The target is an Inhibitor I9 domain-containing protein from Cryptococcus, and the sequence may be one domain of it.

Target sequence: MQINTRPLYALILLVTVSFLAYAYYHFPSTQLVVLDTMPEQNIIVQFKKTSSSDERQKAISELTSKGAKIVSDDHVDSKLMPFITVSYPKSDFSALENQFGGGSHNAINHLEADQEVRIQ

Parent sequence, a nanobody numbered sequentially along the chain: QVQLQESGGGLVQAGGSLRLSCAASGYISRDMIMGWYRQAPGKEREFVAAINYDGETEYADSVKGRFTISRDNAKNTVYLQMNSLKPEDTAVYYCAAFRFRTRSFFYWGQGTQVTVSS

Backbone model:
């Protein structure tokens, strides 16, 4: 008598799919939290007034090497308010701030998460 | 902190003029740069104009020659004179303040609607 293992694999698959559906249905906040930790946000990168254009460009390259995406650089050489805006994962902002924030960097003074403009 | 209150928005025909005001209150310092940004529906917020305490200005290329930013330091108020308005200028206009510091360095008003009809 030969034992057929195909029904066993089908049962295992069915139970696995049912468990995943049950977890998804009963833990929607868990899935929402995971999805929220992947979204990017805009970050304003304030440069030191004393930094040169070359120092700013090097700092930008350091940021992009960490995965930051340039959203706007229209103010990079501003005489009044030198900054850029980059996009970066929300979940990783604290690490980026620890590396580049706090004023210890030669070109970057501070980082701040850009506030969303309210629609309501 | 700093609070910003815009006023002066409204509906105007193309070619017309509007003057926006932004009164600042709270902790105000000479290193504060004030200005305007705007956001049209479905678009990113964009720079319009900025002015420092000494009256030095910067403008977006799209508004040069049509818009003039000015500042009354005694009132802590900035103005945006908008002339030769185009339908493309339709947006919510936000007053902004910027300063050099290690914590919150951008401040925003709540916005005022400007609508330019053709």
């Amino acid at each position: 008598m030969q034992i057929n293992t195909r029904p066993l694999y089908a049962l295992i698959l069915l139970v696995t799919v049912s468990f995943l559906a049950y977890a998804y249905y009963h833990f929607p906040s868990t899935q929402l939290v995971v999805l929220d930790t992947m979204p990017e946000q805009n970050i304003i990168v304030q440069f030191k007034k004393t930094s040169s254009s070359d120092e700013r460009q090097k700092a930008i390259s350091e940021l992009t090497s960490k995965g930051a995406k340039i959203v706007s650089d229209d103010h990079v050489d501003s005489k009044l308010m030198p900054f850029i805006t980059v996009s970066y994962p929300k979940s990783d902002f604290s690490a980026l701030e620890n590396q580049f924030g706090g004023g210890s960097h030669n070109a970057i003074n501070h980082l701040e998460a850009d506030q969303e403009v309210r629609i309501q | 902190q700093v609070q910003l209150q815009e006023s002066g928005g409204g509906l105007v025909q193309a070619g017309g003029s509007l003057r926006l005001s932004c009164a600042a209150s709270g902790y105000i310092s000479r290193d504060m740069i004030m200005g305007w940004y705007r956001q049209a529906p479905g678009k990113e917020r964009e720079f319009v104009a900025a002015i420092n305490y000494d009256g030095e200005t910067e403008y977006a290329d799209s508004v040069k020659g049509r818009f003039t930013i000015s500042r009354d330091n005694a009132k802590n108020t900035v103005y945006l004179q908008m002339n030769s308005l185009k339908p493309e200028d339709t947006a919510v206009y936000y007053c902004a303040a910027f300063r050099f510091r290690t914590r919150s360095f951008f401040y925003w008003g709540q916005g005022t609607q400007v609508t330019v009809s053709s």

The structures and the verdicts on binding are all computed, resting on how a structure prediction model scores each interface; nothing here is measured.

Problem 1: How does the F100T, F105H variant stack up against the parent sequence on binding?

Solution: Far behind it, by prediction. Both residues sit in CDR3. In the parent, Phe100 lies against the target's Gln46, Lys49 and Pro82, while Phe105 covers Ile44, Gln46, His110, Leu111 and Glu112 and its backbone hydrogen-bonds to Glu112. The model finds no reliable placement for the variant, so there are no new contacts to read. A likely reason is the loss of greasy aromatic surface, since Thr and His are both smaller and more polar than Phe. The parent stays as it is.

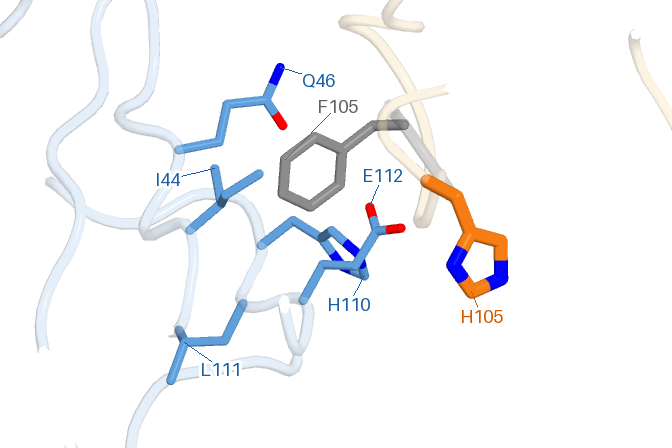
F105H, with the old side chain in gray, the new one in orange and the target's Ile44, Gln46, His110, Leu111 and Glu112 in blue. Throughout, dashed lines are the polar contacts of just the one model drawn; some don't hold up in repeat predictions, and the text doesn't count them.

Problem 2: Explain what E58M plus F98W does to the binding of the binder.

Solution: The pair is predicted to impair binding severely. Glu58, in CDR2, hydrogen-bonds to the target's Ser78 and to the backbone of Lys79, and also touches Leu80. Phe98, in CDR3, rests on Gln46 and Met81. Met58 has no charge and cannot replace those hydrogen bonds, which probably matters. Trp98 is still aromatic but bulkier. The variant has no trustworthy pose, so the two effects can't be separated. The parent is unchanged.

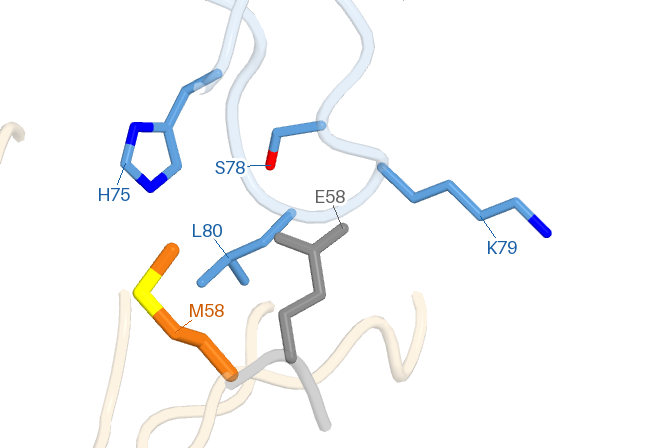
E58M, with the target's His75, Ser78, Lys79 and Leu80.

Problem 3: I'm deciding whether to order the F98T, F105W variant of this binder. Does it bind the target better or worse than the parent sequence?

Solution: Worse; predicted binding drops a long way. Thr98 is too small to offer the aromatic face that Phe98 lays on Gln46 and Met81. Trp105 keeps an aromatic ring where Phe105 meets Ile44, Gln46 and the His110 to Glu112 stretch, but it is larger, and may not fit the same space. That is inference, because the model again gives no dependable arrangement. Neither mutation is kept.

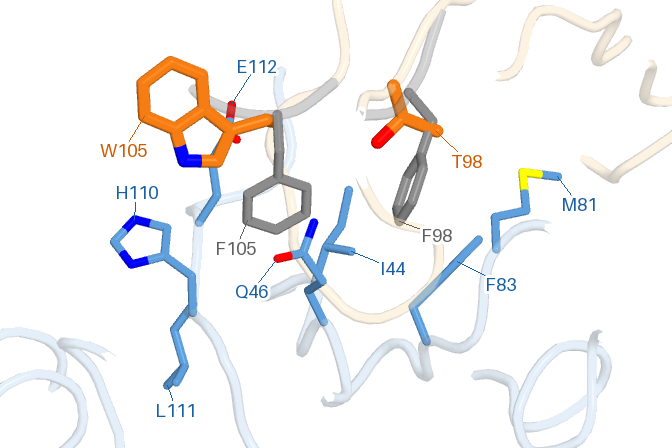
F98T and F105W, laid onto the earlier design's pose, with the target's Ile44, Gln46, Met81, Phe83, His110, Leu111 and Glu112.

Problem 4: Should F105G and F106D go into the affinity-maturation round?

Solution: No; together they seem to undermine binding badly, by prediction. These CDR3 neighbors both face greasy parts of the target: Phe105 as described above, and Phe106 against Ile44 and Phe83. Gly105 has no side chain to bury, and Asp106 would set a negative charge beside hydrophobic residues, so a large loss is unsurprising. The model can't place the variant with confidence, and the parent keeps both Phe residues.

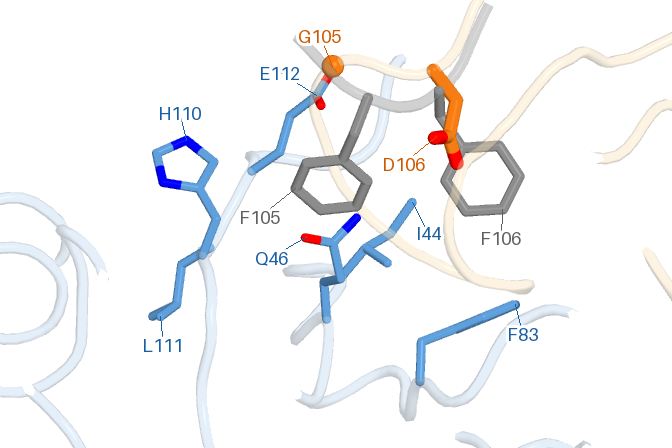
F105G and F106D, laid onto the earlier design's pose, with the target's Ile44, Gln46, Phe83, His110, Leu111 and Glu112.

Problem 5: In a hypothetical where the parent sequence acquires F100Y and R103N, which direction would binding move?

Solution: Upward, most likely, according to the model. Tyr100 still lies on the target's Gln46 and Lys49 but gives up Pro82. Arg103, also in CDR3, only grazes His110 and Glu112, and Asn103 makes no steady contact at all. The listed contacts therefore shrink slightly and don't explain the gain. Tyr does bring a hydroxyl to a polar neighborhood, but which mutation helps stays open. Both are carried forward into the parent sequence.

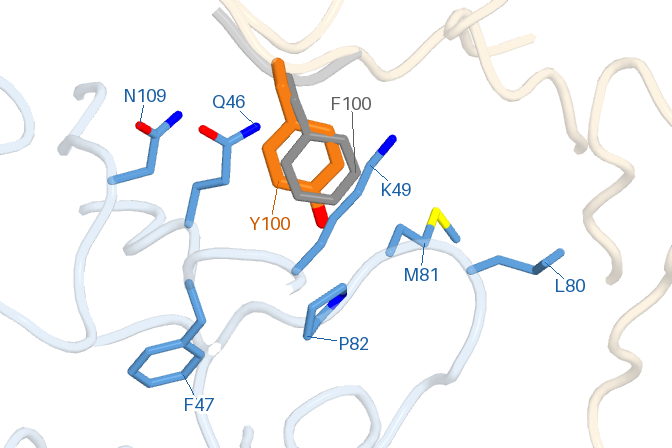
F100Y, with the target's Gln46, Phe47, Lys49, Leu80, Met81, Pro82 and Asn109.

Problem 6: How does the Y100F, Y107D variant stack up against the new parent sequence on binding?

Solution: Behind it, in the model's estimate. Phe100 recovers the contact with the target's Pro82, keeps Gln46 and Lys49, and gains a hydrogen bond from its backbone to Asn109. Tyr107, at the end of CDR3, touches Gln120, and Asp107 loses that contact. More contacts at position 100 thus don't bring better predicted binding. The loss may come from the missing Tyr107 ring, the missing Tyr100 hydroxyl, or both. The parent keeps Tyr at each position.

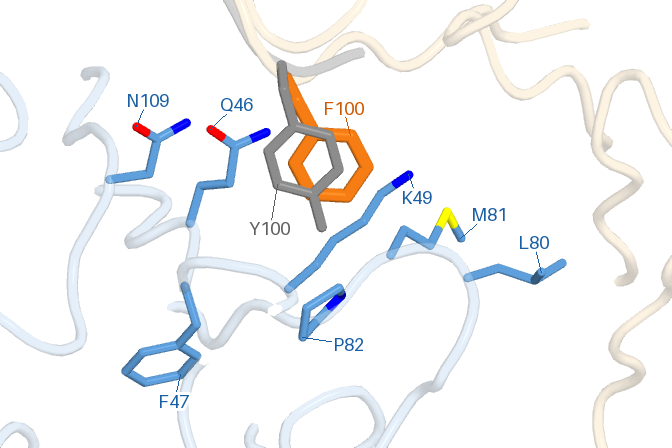
Y100F, with the target's Gln46, Phe47, Lys49, Leu80, Met81, Pro82 and Asn109.

Problem 7: Explain what F98Y plus R101G does to the binding of the binder.

Solution: It enhances binding, by prediction. Tyr98 keeps Phe98's contacts with the target's Gln46, Met81 and Phe83, adds Pro82, and hydrogen-bonds through its side chain to the Pro82 backbone. Arg101 only brushes Gln46 and His110, and Gly101 drops even that. Nearby, the binder's Asn103 picks up a hydrogen bond to His110. The likely attraction of Tyr98 is an aromatic ring that can also hydrogen-bond, though R101G may contribute. Both mutations join the parent sequence.

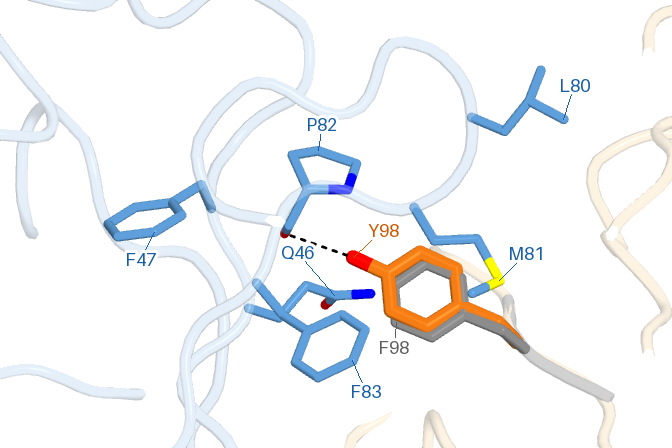
F98Y, with the target's Gln46, Phe47, Leu80, Met81, Pro82 and Phe83.

Problem 8: I'm deciding whether to order the I33V, N103P variant of this binder. Does it bind the target better or worse than the parent sequence?

Solution: Better; predicted binding improves. Val33, in CDR1, is slightly smaller than Ile33 and still sits on the target's Leu80. Pro103 loses Asn103's hydrogen bond to His110, leaving only light contact with His110 and Glu112. Two other contacts vanish: Tyr94 with Val117, and the Thr102 backbone hydrogen bond to His110. The contacts don't account for the improvement. Both mutations are carried forward.

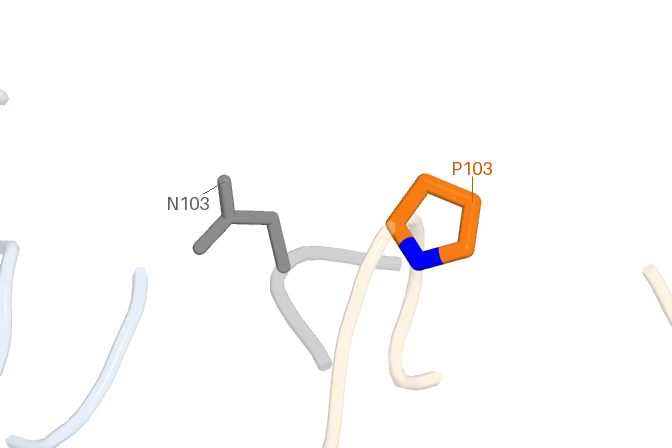
N103P, with the old binder laid onto the new pose and no target residue close enough to be drawn.

Problem 9: Should I51W and Y98F go into the affinity-maturation round?

Solution: No; the pair seems to undermine binding, by prediction. In CDR2, Trp51 makes the same faint contact with the target's Leu80 as Ile51 did, despite its size. Phe98 still covers Gln46, Met81, Pro82 and Phe83, but loses the Tyr98 side chain's hydrogen bonds to Gln46 and to the Pro82 backbone. That missing hydroxyl is a plausible cause, though Trp51 can't be ruled out. Glu56 gains contact with Leu80, without rescuing the score. The parent stands.

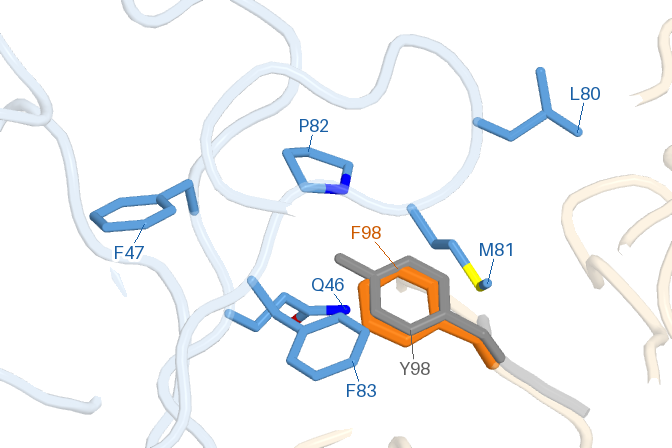
Y98F, with the target's Gln46, Phe47, Leu80, Met81, Pro82 and Phe83.

Problem 10: In a hypothetical where the parent sequence acquires Y98R and F105N, which direction would binding move?

Solution: Downward, most likely, and by a large predicted margin. Arg98 forms a salt bridge with the target's Glu112 and touches Ile44 and Met81. Asn105 abandons Phe105's broad greasy contact for Gln115, hydrogen-bonding to its backbone. The whole pose shifts, and the binder's Arg45 loses its salt bridge with Asp114. One new charge pair probably can't repay two lost aromatic rings. The parent keeps Tyr98 and Phe105.

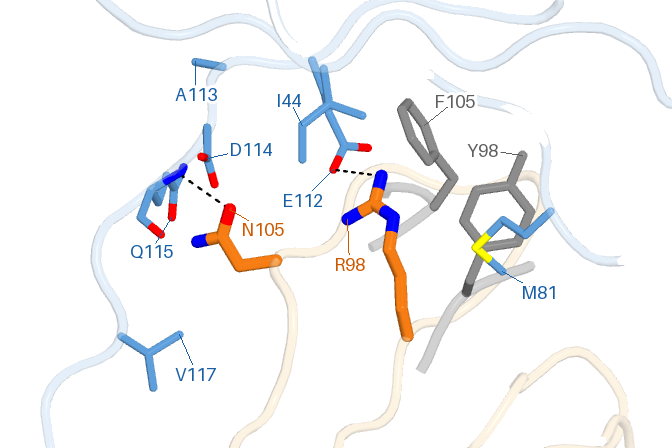
Y98R and F105N, with the target's Ile44, Met81, Glu112, Ala113, Asp114, Gln115 and Val117.

Problem 11: How does the V33I, Y98F variant stack up against the parent sequence on binding?

Solution: Far behind it, by prediction. Ile33 keeps the target's Leu80 and adds Met81, so position 33 loses nothing visible. Phe98, however, retains only Met81, giving up Gln46, Pro82, Phe83 and both side-chain hydrogen bonds. The Phe106 backbone also loses its hydrogen bond to Glu112. The missing Tyr98 hydroxyl again fits the drop, but V33I may share the blame. Neither mutation is adopted.

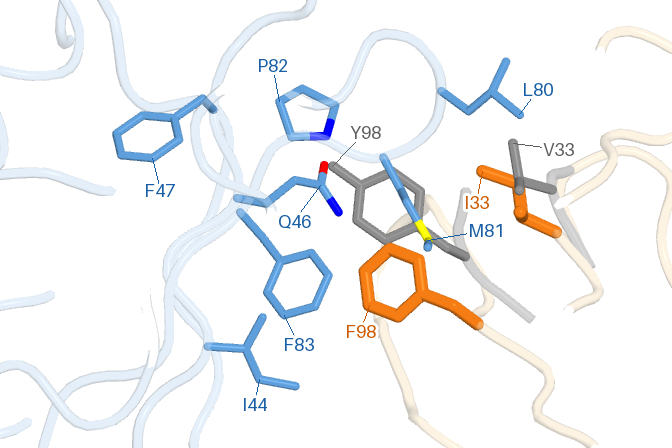
V33I and Y98F, with the target's Ile44, Gln46, Phe47, Leu80, Met81, Pro82 and Phe83.

Problem 12: Explain what E58V plus F106I does to the binding of the binder.

Solution: It impairs binding heavily, in the model's view. Glu58 now hydrogen-bonds to the target's Ser78 and to the backbones of Lys79 and Leu80; Val58 can make no such side-chain bonds. Ile106 is still greasy, but lacks the flat ring that Phe106 sets against Ile44 and Phe83. Either change could hurt, and with no reliable pose the step can't say which dominates. The parent is unchanged.

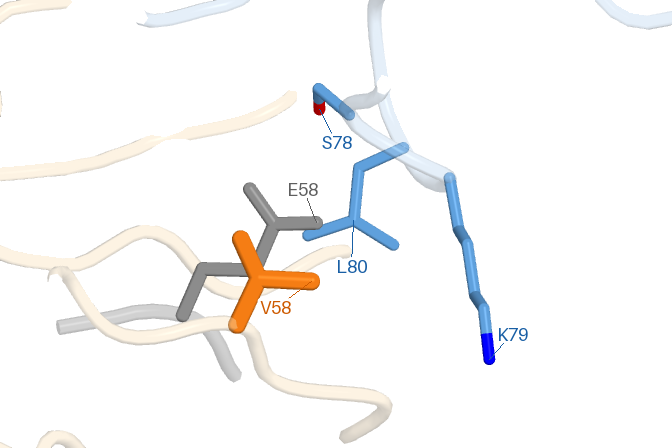
E58V, with the target's Ser78, Lys79 and Leu80.

Problem 13: I'm deciding whether to order the I51Y, Y100H variant of this binder. Does it bind the target better or worse than the parent sequence?

Solution: Worse; predicted binding drops. His100 looks busy: it touches the target's Gln46, Lys48 and Lys49 and hydrogen-bonds to Asn109. Yet it loses Tyr100's side-chain hydrogen bond to the Phe47 backbone, and Tyr98 loses its contact and hydrogen bond with Pro82. Tyr51 makes no steady contact. The disturbance around Tyr98 may explain the loss, whichever mutation causes it. The parent keeps Ile51 and Tyr100.

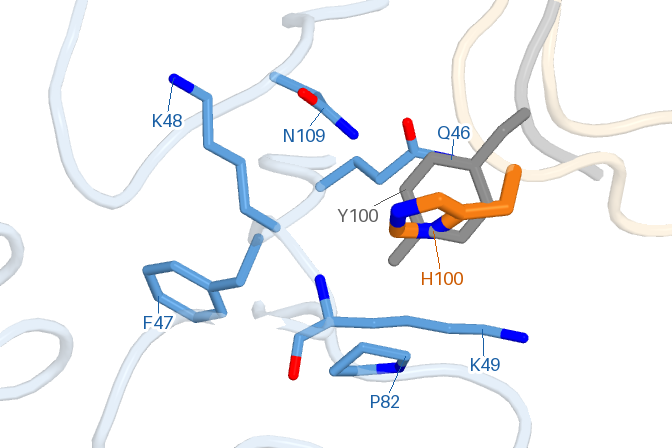
Y100H, with the target's Gln46, Phe47, Lys48, Lys49, Pro82 and Asn109.

Problem 14: Should E58Q and Y98V go into the affinity-maturation round?

Solution: No; they seem to undermine binding strongly, by prediction. Gln58 keeps the hydrogen bond to the target's Ser78 and the contact with Leu80, but loses those to the Lys79 and Leu80 backbones. Val98 merely grazes Gln46, Met81 and Asn109, and the pose shifts. Val is small and has neither ring nor hydroxyl, so it probably can't fill Tyr98's role; losing the charge of Glu58 may add to the damage. Both stay out.

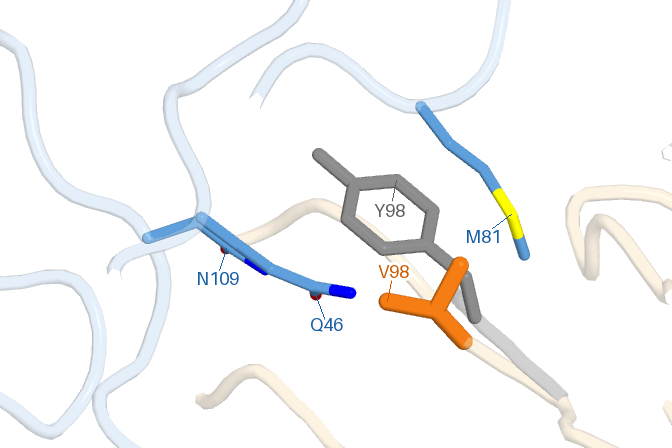
Y98V, with the old binder laid onto the new pose, and the target's Gln46, Met81 and Asn109.

Problem 15: In a hypothetical where the parent sequence acquires Y100L and F105L, which direction would binding move?

Solution: Downward, most likely, with a large predicted loss. Leu100 holds only the target's Gln46, without Lys49 or the hydrogen bond to the Phe47 backbone. Leu105 has no steady contact, where Phe105 reaches five target residues. Arg45 loses its salt bridge with Asp114, and Tyr98 lets go of Pro82. Leu is greasy but not aromatic, which suggests that hydrophobicity alone isn't enough here. The parent retains both aromatics.

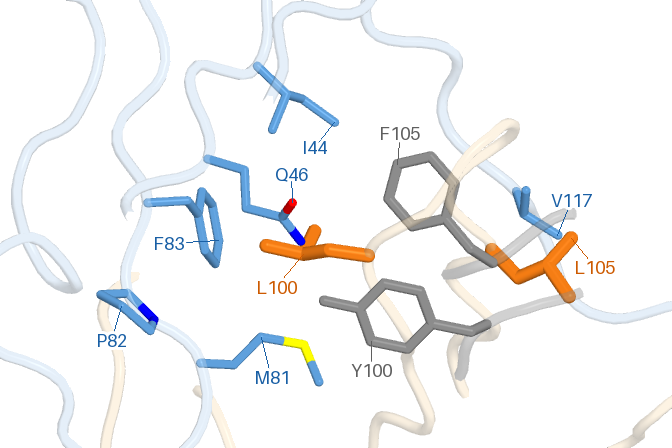
Y100L and F105L, with the old binder laid onto the new pose, and the target's Ile44, Gln46, Met81, Pro82, Phe83 and Val117.

Problem 16: How does the M32F, S104A variant stack up against the parent sequence on binding?

Solution: Behind it, by prediction. Neither site does much directly: position 32, in CDR1, has no steady contact before or after, and position 104, in CDR3, only skims the target's Glu112 either way. The changes appear elsewhere. Tyr98 loses Pro82, Tyr37 loses Met81, and the Gly101 backbone gains a hydrogen bond to Gln46. Why these two mutations would cause that is not clear from the contacts. Neither is kept.

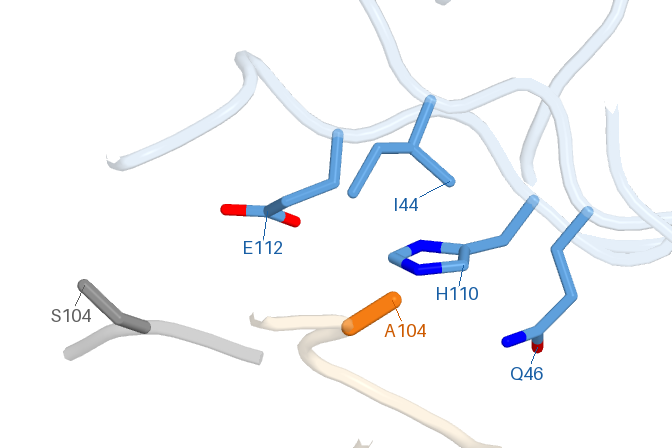
S104A, with the old binder laid onto the new pose, and the target's Ile44, Gln46, His110 and Glu112.

The best design is therefore the parent sequence left by step 8, carrying I33V, F98Y, F100Y, R101G and R103P relative to the start. Its predicted binding is far better than the starting design's.

Final sequence: QVQLQESGGGLVQAGGSLRLSCAASGYISRDMVMGWYRQAPGKEREFVAAINYDGETEYADSVKGRFTISRDNAKNTVYLQMNSLKPEDTAVYYCAAYRYGTPSFFYWGQGTQVTVSS

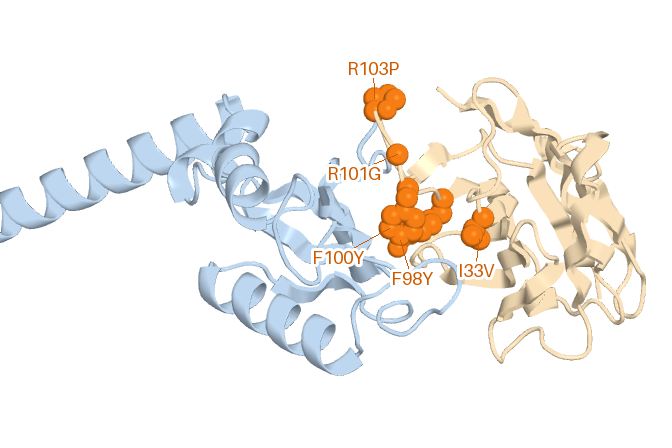
The whole final complex, with the target in pale blue, the binder in pale orange and the side chains that differ from the start as orange spheres.

What does this target want from a binder? The predictions favor aromatic side chains in CDR3, set against a greasy surface with polar edges. Position 98 does best as Tyr, which covers Gln46, Met81, Pro82 and Phe83 and can also hydrogen-bond; Phe, Trp, Thr, Arg and Val all appear in variants that score worse than Tyr98 or the original Phe98. Position 100 also favors Tyr, beside Gln46 and Lys49. Phe, His, Leu and Thr there all come with losses, though always alongside a second mutation.

Position 105 favors Phe: His, Trp, Gly, Asn and Leu each accompany a large predicted loss. Position 106 favors Phe too, against Ile44 and Phe83, on the evidence of Asp and Ile. In CDR2, position 58 favors Glu, whose side chain hydrogen-bonds around Ser78 to Leu80; Met, Val and Gln all belong to much weaker variants.

Other preferences are less certain. Val33, Gly101 and Pro103 arrive in improved pairs, so their separate shares are unknown. Arg45, which pairs with Asp114, and Phe47, which meets His75 and Met81, look useful in the model but are never mutated.

What to avoid is shrinking the CDR3 aromatics, placing charge among them, or removing the acid at position 58. Nor is a longer contact list a safe guide: Phe100 and His100 both gain contacts and still come out behind in the predictions.